# Nanobody changes against a YCII-related domain-containing protein

The target was a YCII-related domain-containing protein from an Actinomycetes bacterium.

Target sequence: MRDAKTVALVLRGHAWRDELTMREQAEIGGHLGLMVRLSREGVIEAAGPFSLPDERLEGDALGFILFADADLETATQALEDDPARAAGTVAYKVLPWYR

Starting nanobody, numbered sequentially along the chain: QVQLVESGGGVVQTGDSLMLSCTVSGHTPFTHLKGWFRQTPRKQREFVAAILPYGDGTIYGNSVKGRFTVSRDNAKNMVYLRMNSLKPEDTAVYFCAVIRLGLGPIESESAVAYWGQGTQVTVSS

A model of the two together, with the target as the first chain:
Amino acid sequence: MRDAKTVALVLRGHAWRDELTMREQAEIGGHLGLMVRLSREGVIEAAGPFSLPDERLEGDALGFILFADADLETATQALEDDPARAAGTVAYKVLPWYR
Amino acid sequence: QVQLVESGGGVVQTGDSLMLSCTVSGHTPFTHLKGWFRQTPRKQREFVAAILPYGDGTIYGNSVKGRFTVSRDNAKNMVYLRMNSLKPEDTAVYFCAVIRLGLGPIESESAVAYWGQGTQVTVSS
């Protein structure tokens, strides 16, 4: 039986500063720290930004996260600790993905 | 193109300290960690340490935790490894590495996007 995977789109939050690069946004270091921790804990299977080689951002989404085994609720809870989410720098849209 | 150049290796005595430096030139994605692996003869490369590109997060291999410190200076494109309380078993070629985040464990050599040439550290009894 093929189950849905959980993904999260990483979106610009209400406090995102369009005049700043991604590396200059508030709490981006905390966001990366969370991604490393979740990856090492096996919560995240893959993650990455949608950026051009010169780090320019194209489109509405900043990146995505593929969860290893979490359902929508568990994935949402795992992302609640993101300092960048708390600061309003990023927002998440957590979705089922049927392969 | 990305180039990694290590320096600071040499021959030291048990108990000594040594600092390795690595210049990372060229464009690397802002999500990639920088760090160090080491290799002894007849063994696979072993993860030593890595540092987040931003913030204060560091990761250490179990055999070096408490003795080694990884750090960076982003303005100079440098990553450092300070090695204290060196032991003969720390003898190895030390490689600077740029490590991908988001596809498998960062501790695996398969996560490494770019390798330096390596610098020899030899710890005498």

All structures and effects were computed predictions, and none was checked by experiment.

## 1. L52E+G102A

L52E in CDR2 with G102A in CDR3 was a predicted loss, so the start remained the working design. L52 had grazed target L32, G33 and V36, while G102 made a backbone hydrogen bond to target A47. The variant could not be placed reliably, but a charge beside that nonpolar helix face was a plausible cost.

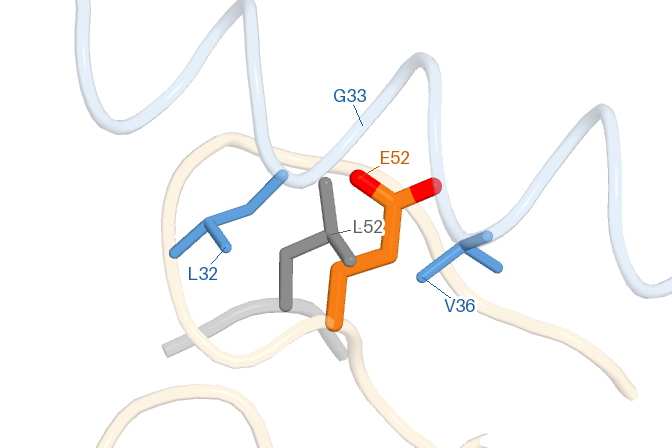
L52E near target L32, G33 and V36, with the old side chain gray, the new one orange and the target blue. Dashes in these pictures mark polar contacts in a single prediction; the text goes by what most predictions agree on, which may be fewer bonds.

## 2. L52V+Y54R

L52V+Y54R, both in CDR2, scored far below the working design. Y54 had leaned against target R23 and hydrogen-bonded to it. No dependable complex emerged; the new arginine may have repelled R23, and valine offered less reach toward the helix.

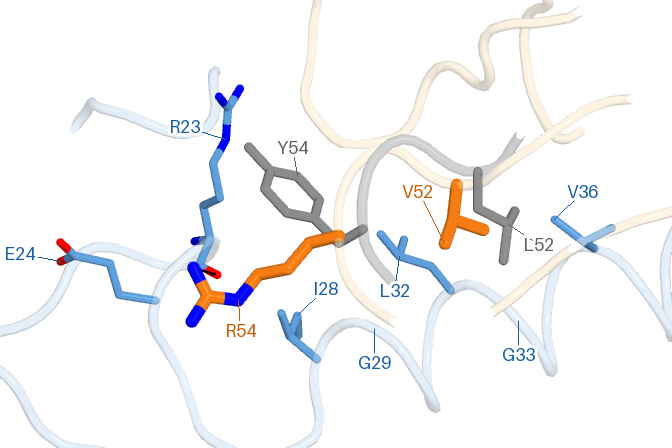
L52V+Y54R near target R23, I28, L32 and V36.

## 3. T31L+L101R

T31L in CDR1 with L101R in CDR3 gave a large predicted loss. T31 had touched target P49, and L101 had rested on target M35 and V36. The new arrangement was uncertain, though that hydrophobic pair would give arginine little in return for shedding water.

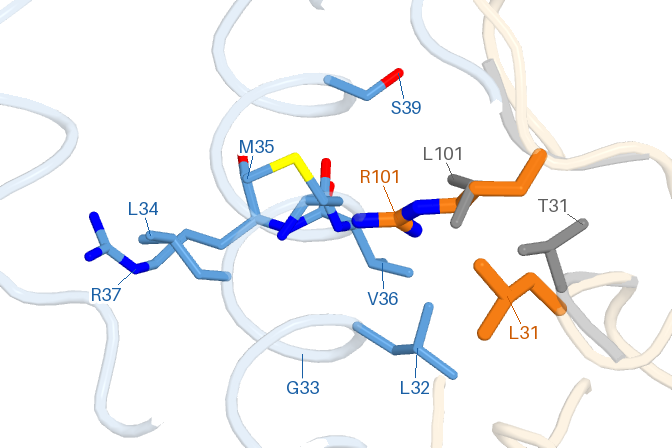
T31L+L101R overlaid on the earlier pose, near target M35 and V36.

## 4. T31F+Y54L

T31F+Y54L was a predicted gain and became the working design. F31 kept target P49 and also reached L32. L54 traded the tyrosine's contacts with target R23, hydrogen bond included, for packing against I28 and G29. Elsewhere, binder I106 met target R40, and binder F30 left target P49. Broader nonpolar contact probably helped, though neither change could be credited alone.

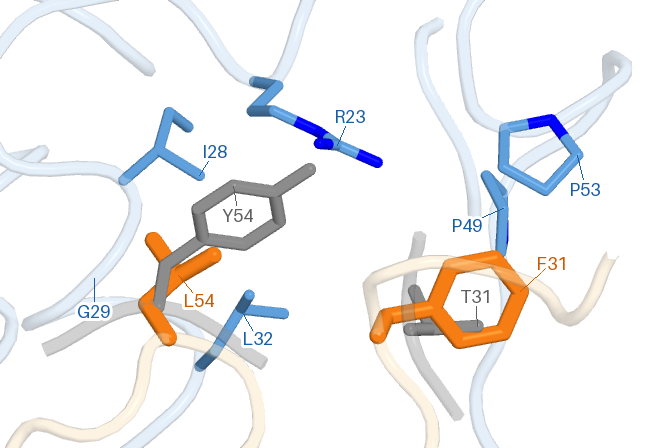
T31F+Y54L near target R23, I28, G29, L32 and P49.

## 5. I59E+I106E

I59E in CDR2 with I106E in CDR3 was predicted to be very harmful. Both isoleucines had lain against target R40. Glutamates might seem natural partners for it, yet no credible pose resulted, suggesting that nonpolar packing mattered more here than added opposite charge.

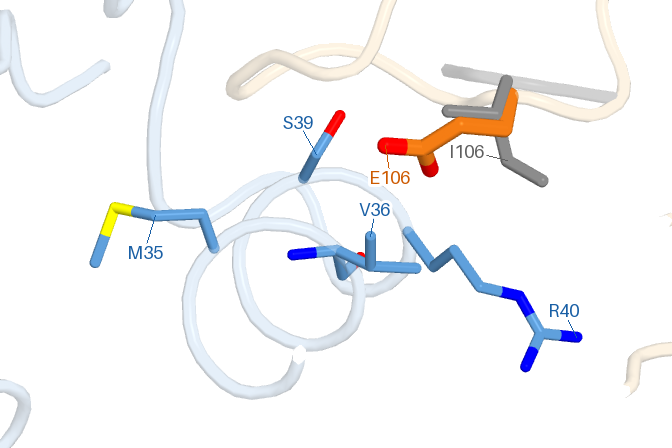
I106E overlaid on the earlier pose, near target V36, S39 and R40.

## 6. F31T+L54S

The F31T+L54S variant was expected to be a much weaker binder. T31 held target P49 but lost L32, and S54 only skimmed target I28 and G29, where leucine had packed. Both small polar replacements withdrew hydrophobic surface from the helix, a likely cause.

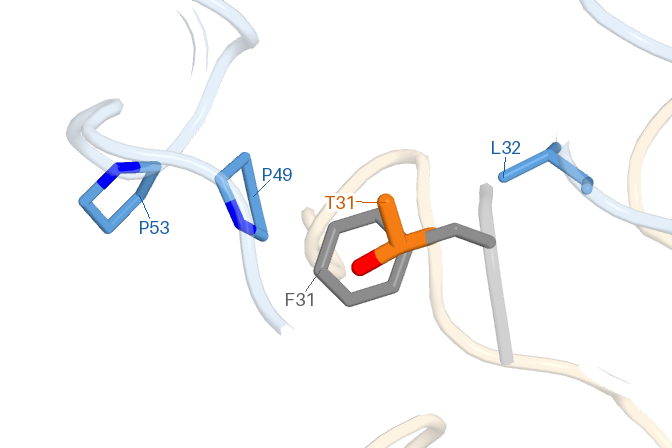
F31T near target L32, P49 and P53.

## 7. L54V+G102E

L54V+G102E scored level with the working design and was not kept. V54 retained target I28 but not G29. E102 preserved the hydrogen bond to target A47, which used only backbone atoms, so glycine appeared dispensable there. Nearby contacts shifted both ways, with binder I59 gaining target V36 and binder I106 losing target R40.

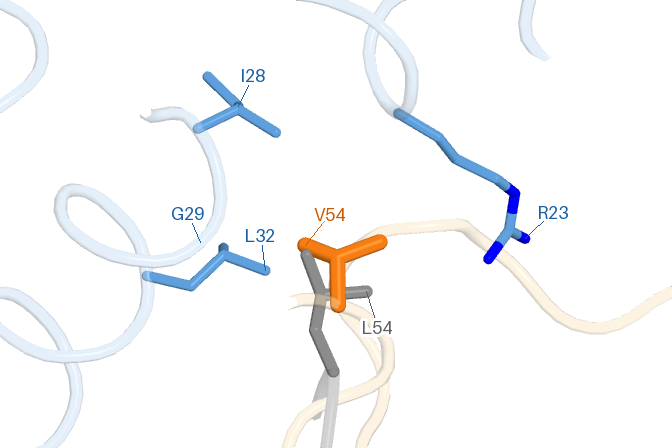
L54V near target I28 and G29.

## 8. P29S+F31T

P29S+F31T, both in CDR1, came out as a predicted loss. Neither residue at binder position 29 touched the target steadily, and T31 here reached target L32 and P49 just as F31 had. The contacts did not explain the result.

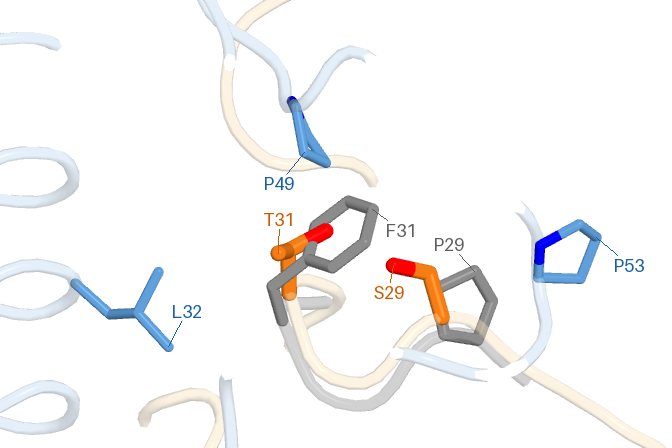
P29S+F31T with target L32, P49 and P53.

## 9. L101R+G102A

The CDR3 pair L101R+G102A scored far below the working design. The old residues had covered target M35 and V36 and bonded to A47; the new ones could not be located with confidence. Since position 102 had accepted glutamate in step 7, arginine on the hydrophobic patch was the likelier culprit.

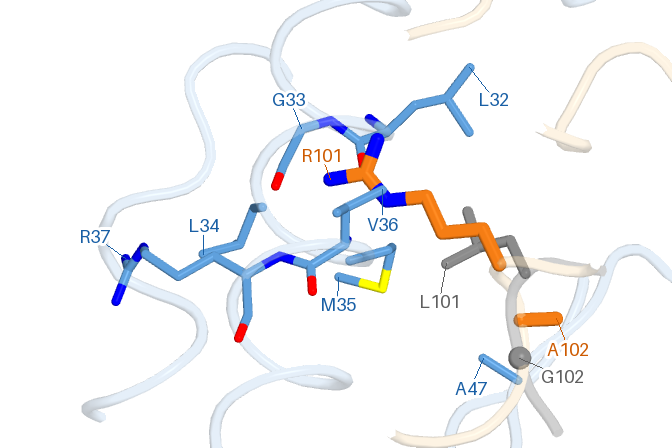
L101R+G102A overlaid on the earlier pose, near target M35, V36 and A47.

## 10. D56G

D56G in CDR2 was predicted to be harmless but was not adopted. Aspartate and glycine both merely brushed the helix around target G29. Although neighboring contacts rearranged, this peripheral side chain seemed to contribute little.

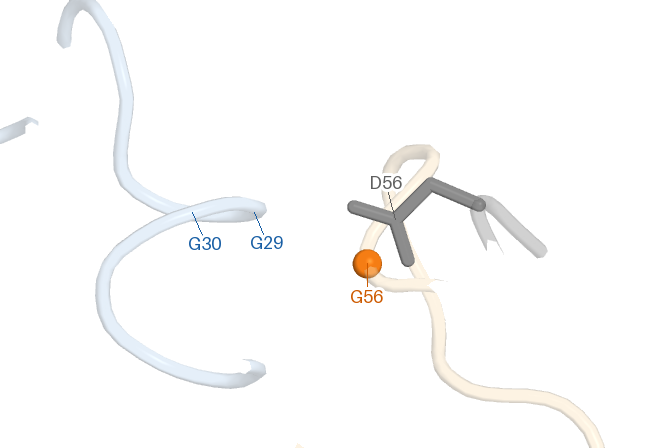
D56G near target G29 and G30.

## 11. L52R+L101P

A large predicted loss followed L52R+L101P. Both leucines had pressed on target V36, and L101 also on M35. With no trustworthy pose, the cause remained open: arginine brought charge to a nonpolar face, while proline shortened a contacting side chain and may have distorted CDR3.

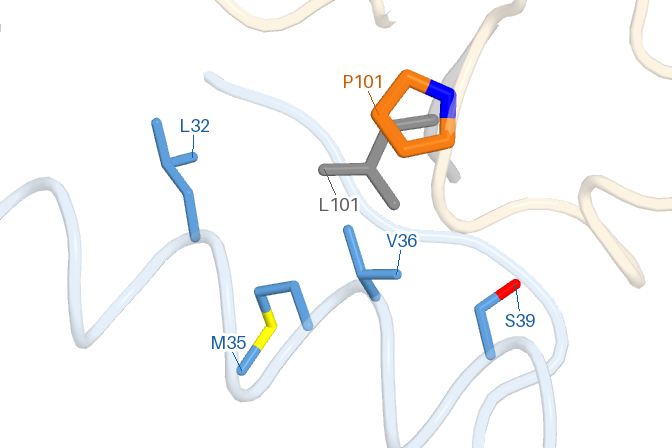
L101P overlaid on the earlier pose, near target M35 and V36.

## 12. I59V

I59V was predicted to be neutral, and isoleucine stayed. Valine sat against target R40 as isoleucine had, so a smaller branched hydrophobic residue appeared sufficient.

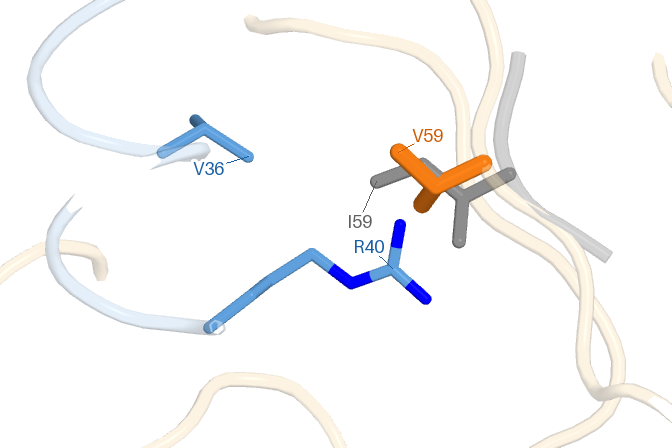
I59V near target V36 and R40.

## 13. L52M+L54F

With L52M+L54F, the nanobody was expected to be a weaker binder. M52 added target L32 to its V36 contact, and F54 added target R23 and L32 to I28 and G29. Binder F30, however, lost L32. The new side chains may have crowded it out, so touching more residues did not mean a better fit.

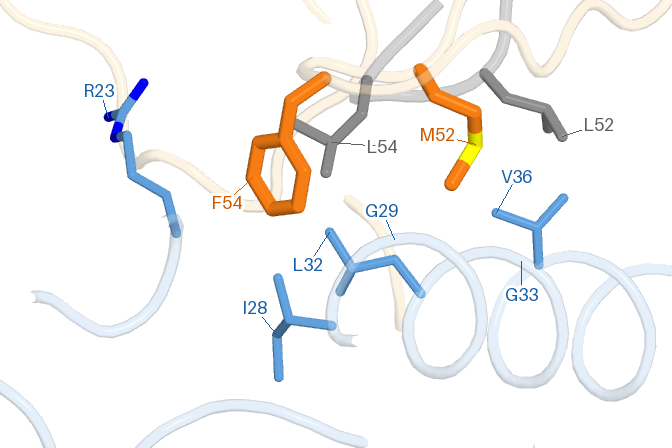
L52M+L54F near target R23, I28, L32 and V36.

## 14. P105S+E107W

P105S+E107W in CDR3 was predicted to be strongly harmful. P105 had scarcely reached target S39, whereas E107 had packed against target R40 and formed a salt bridge with it. The variant's placement was unresolved. Losing that charge pair was the simplest explanation, although removing proline could also have loosened the loop.

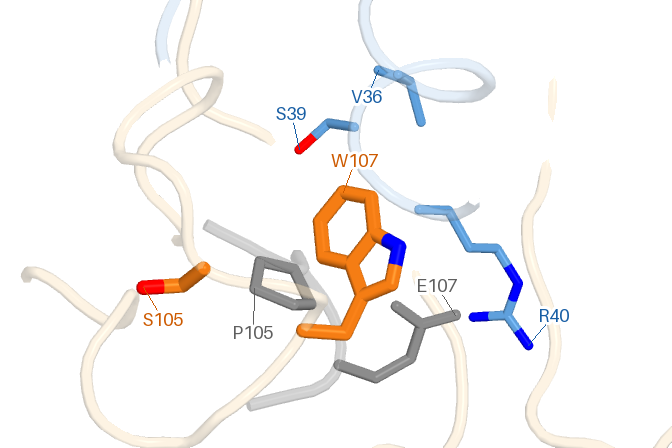
P105S+E107W near target S39 and R40.

## 15. F30G

F30G in CDR1 scored below the working design. The ring had covered target M22, R23 and L32, while glycine made only glancing contact with the target's L52 and P53. The binder's own P53 also lost target L32, and E107 its packing against target R40. This single change suggested that F30 both supplied contact and helped seat the binder.

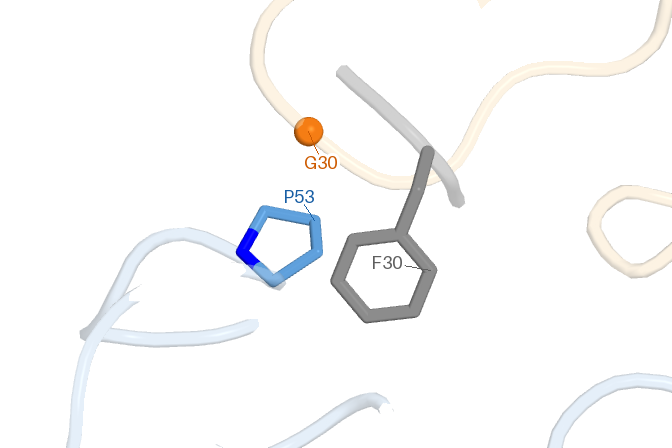
F30G near target P53, with the old binder overlaid on the new pose.

## 16. L54W+L103I

L54W in CDR2 with L103I in CDR3 produced a large predicted loss. L54 had fitted against target I28 and G29, and L103 had lain at the fringe of target E45 and A46. No reliable pose was found. Tryptophan may have been too bulky, in line with step 13, but its effect was not isolated.

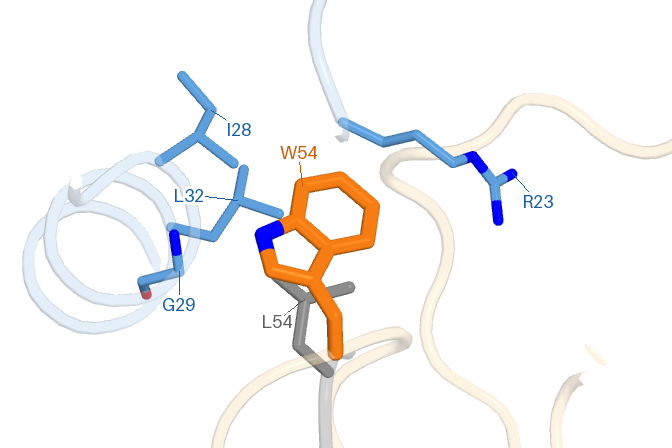
L54W near target R23, I28, G29 and L32.

## 17. P53V

P53V in CDR2 was predicted to be helpful and joined the working design. Proline had contacted target L32, yet valine had no steady partner. Instead, binder L52, L54 and I59 picked up target L32, R23 and V36, respectively. Meanwhile, binder L54 left target G29, G104 lost a backbone hydrogen bond to target S39, and E107 lost packing against target R40. The benefit was presumably indirect, with CDR2 settling differently once free of proline's ring.

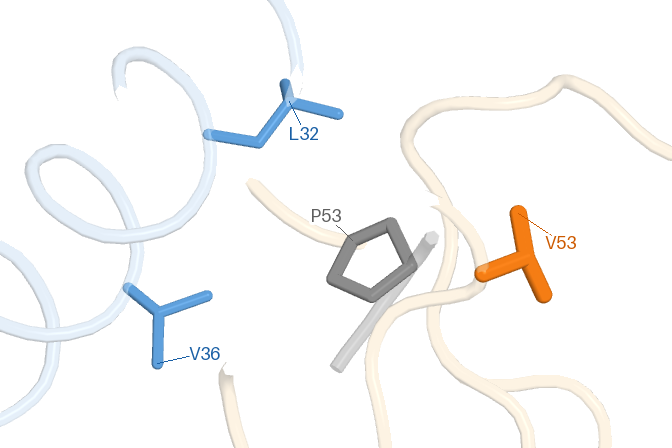
P53V with target L32 and V36.

## 18. I59R

I59R scored far below the new working design. Isoleucine had spanned target V36 and R40, and arginine left no convincing complex. It probably both spoiled that packing and repelled R40.

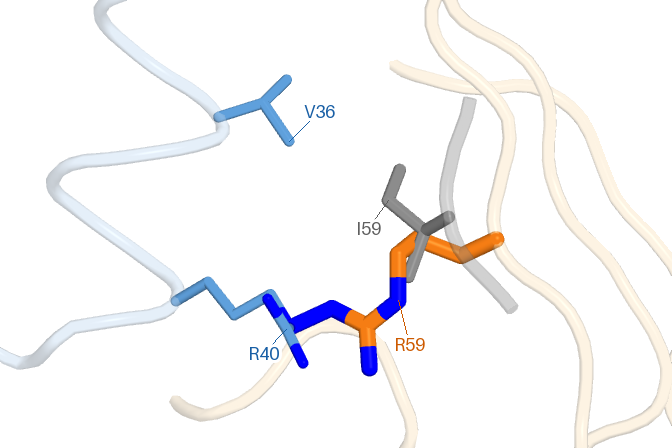
I59R near target V36 and R40.

## 19. F31W+L101F

F31W+L101F brought a predicted gain and was carried forward. W31 stayed on target P49 but gave up L32, while F101 kept target M35 and V36 and extended to S39. Binder L33 and L52 lost target V36, and binder I106 lost target R40. The larger rings may have covered their sites well enough to outweigh those losses, though their shares could not be separated.

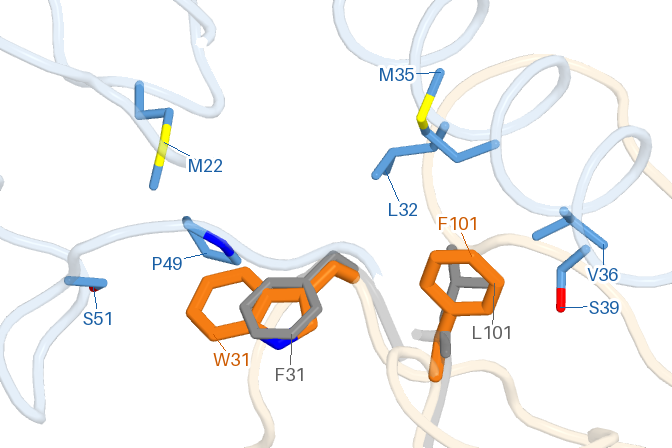
F31W+L101F near target M35, V36, S39 and P49.

## The final design and what the predictions favored

The best design carried T31W+P53V+Y54L+L101F relative to the start. It was expected to be a much stronger binder, and its interface was predicted with confidence.

Final sequence: QVQLVESGGGVVQTGDSLMLSCTVSGHTPFWHLKGWFRQTPRKQREFVAAILVLGDGTIYGNSVKGRFTVSRDNAKNMVYLRMNSLKPEDTAVYFCAVIRFGLGPIESESAVAYWGQGTQVTVSS

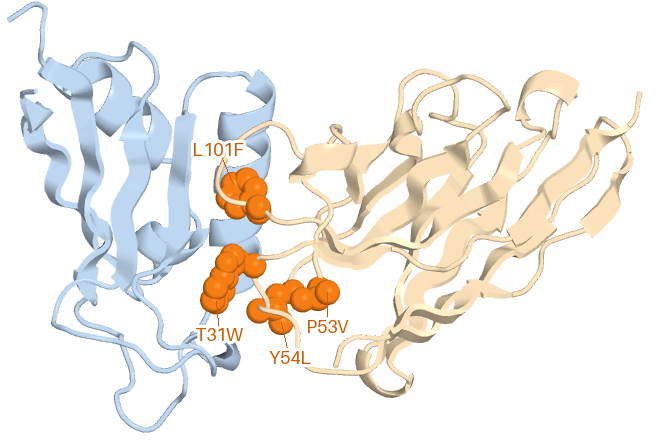
The final complex, with the target pale blue, the binder pale orange and side chains differing from the start as orange spheres.

The predictions favored hydrophobic cover along the target's helical face. Aromatic residues suited binder position 30 against target M22, R23, I28 and L32, position 31 against target P49, and position 101 against target M35, V36 and S39. CDR2 did best with moderate aliphatic side chains: L52 on target L32, leucine or valine at 54 near target R23 and I28, and isoleucine or valine at 59 beside target R40. Valine was preferred to proline at 53.

Two polar links persisted: the backbone hydrogen bond from binder position 102 to target A47, and the salt bridge from binder E107 to target R40.

Single changes argued against stripping the ring from position 30 or placing arginine at 59. Paired changes argued, less directly, against charges at 52, 54, 101 or 106, glutamate at 59, serine or bulky rings at 54, and giving up E107.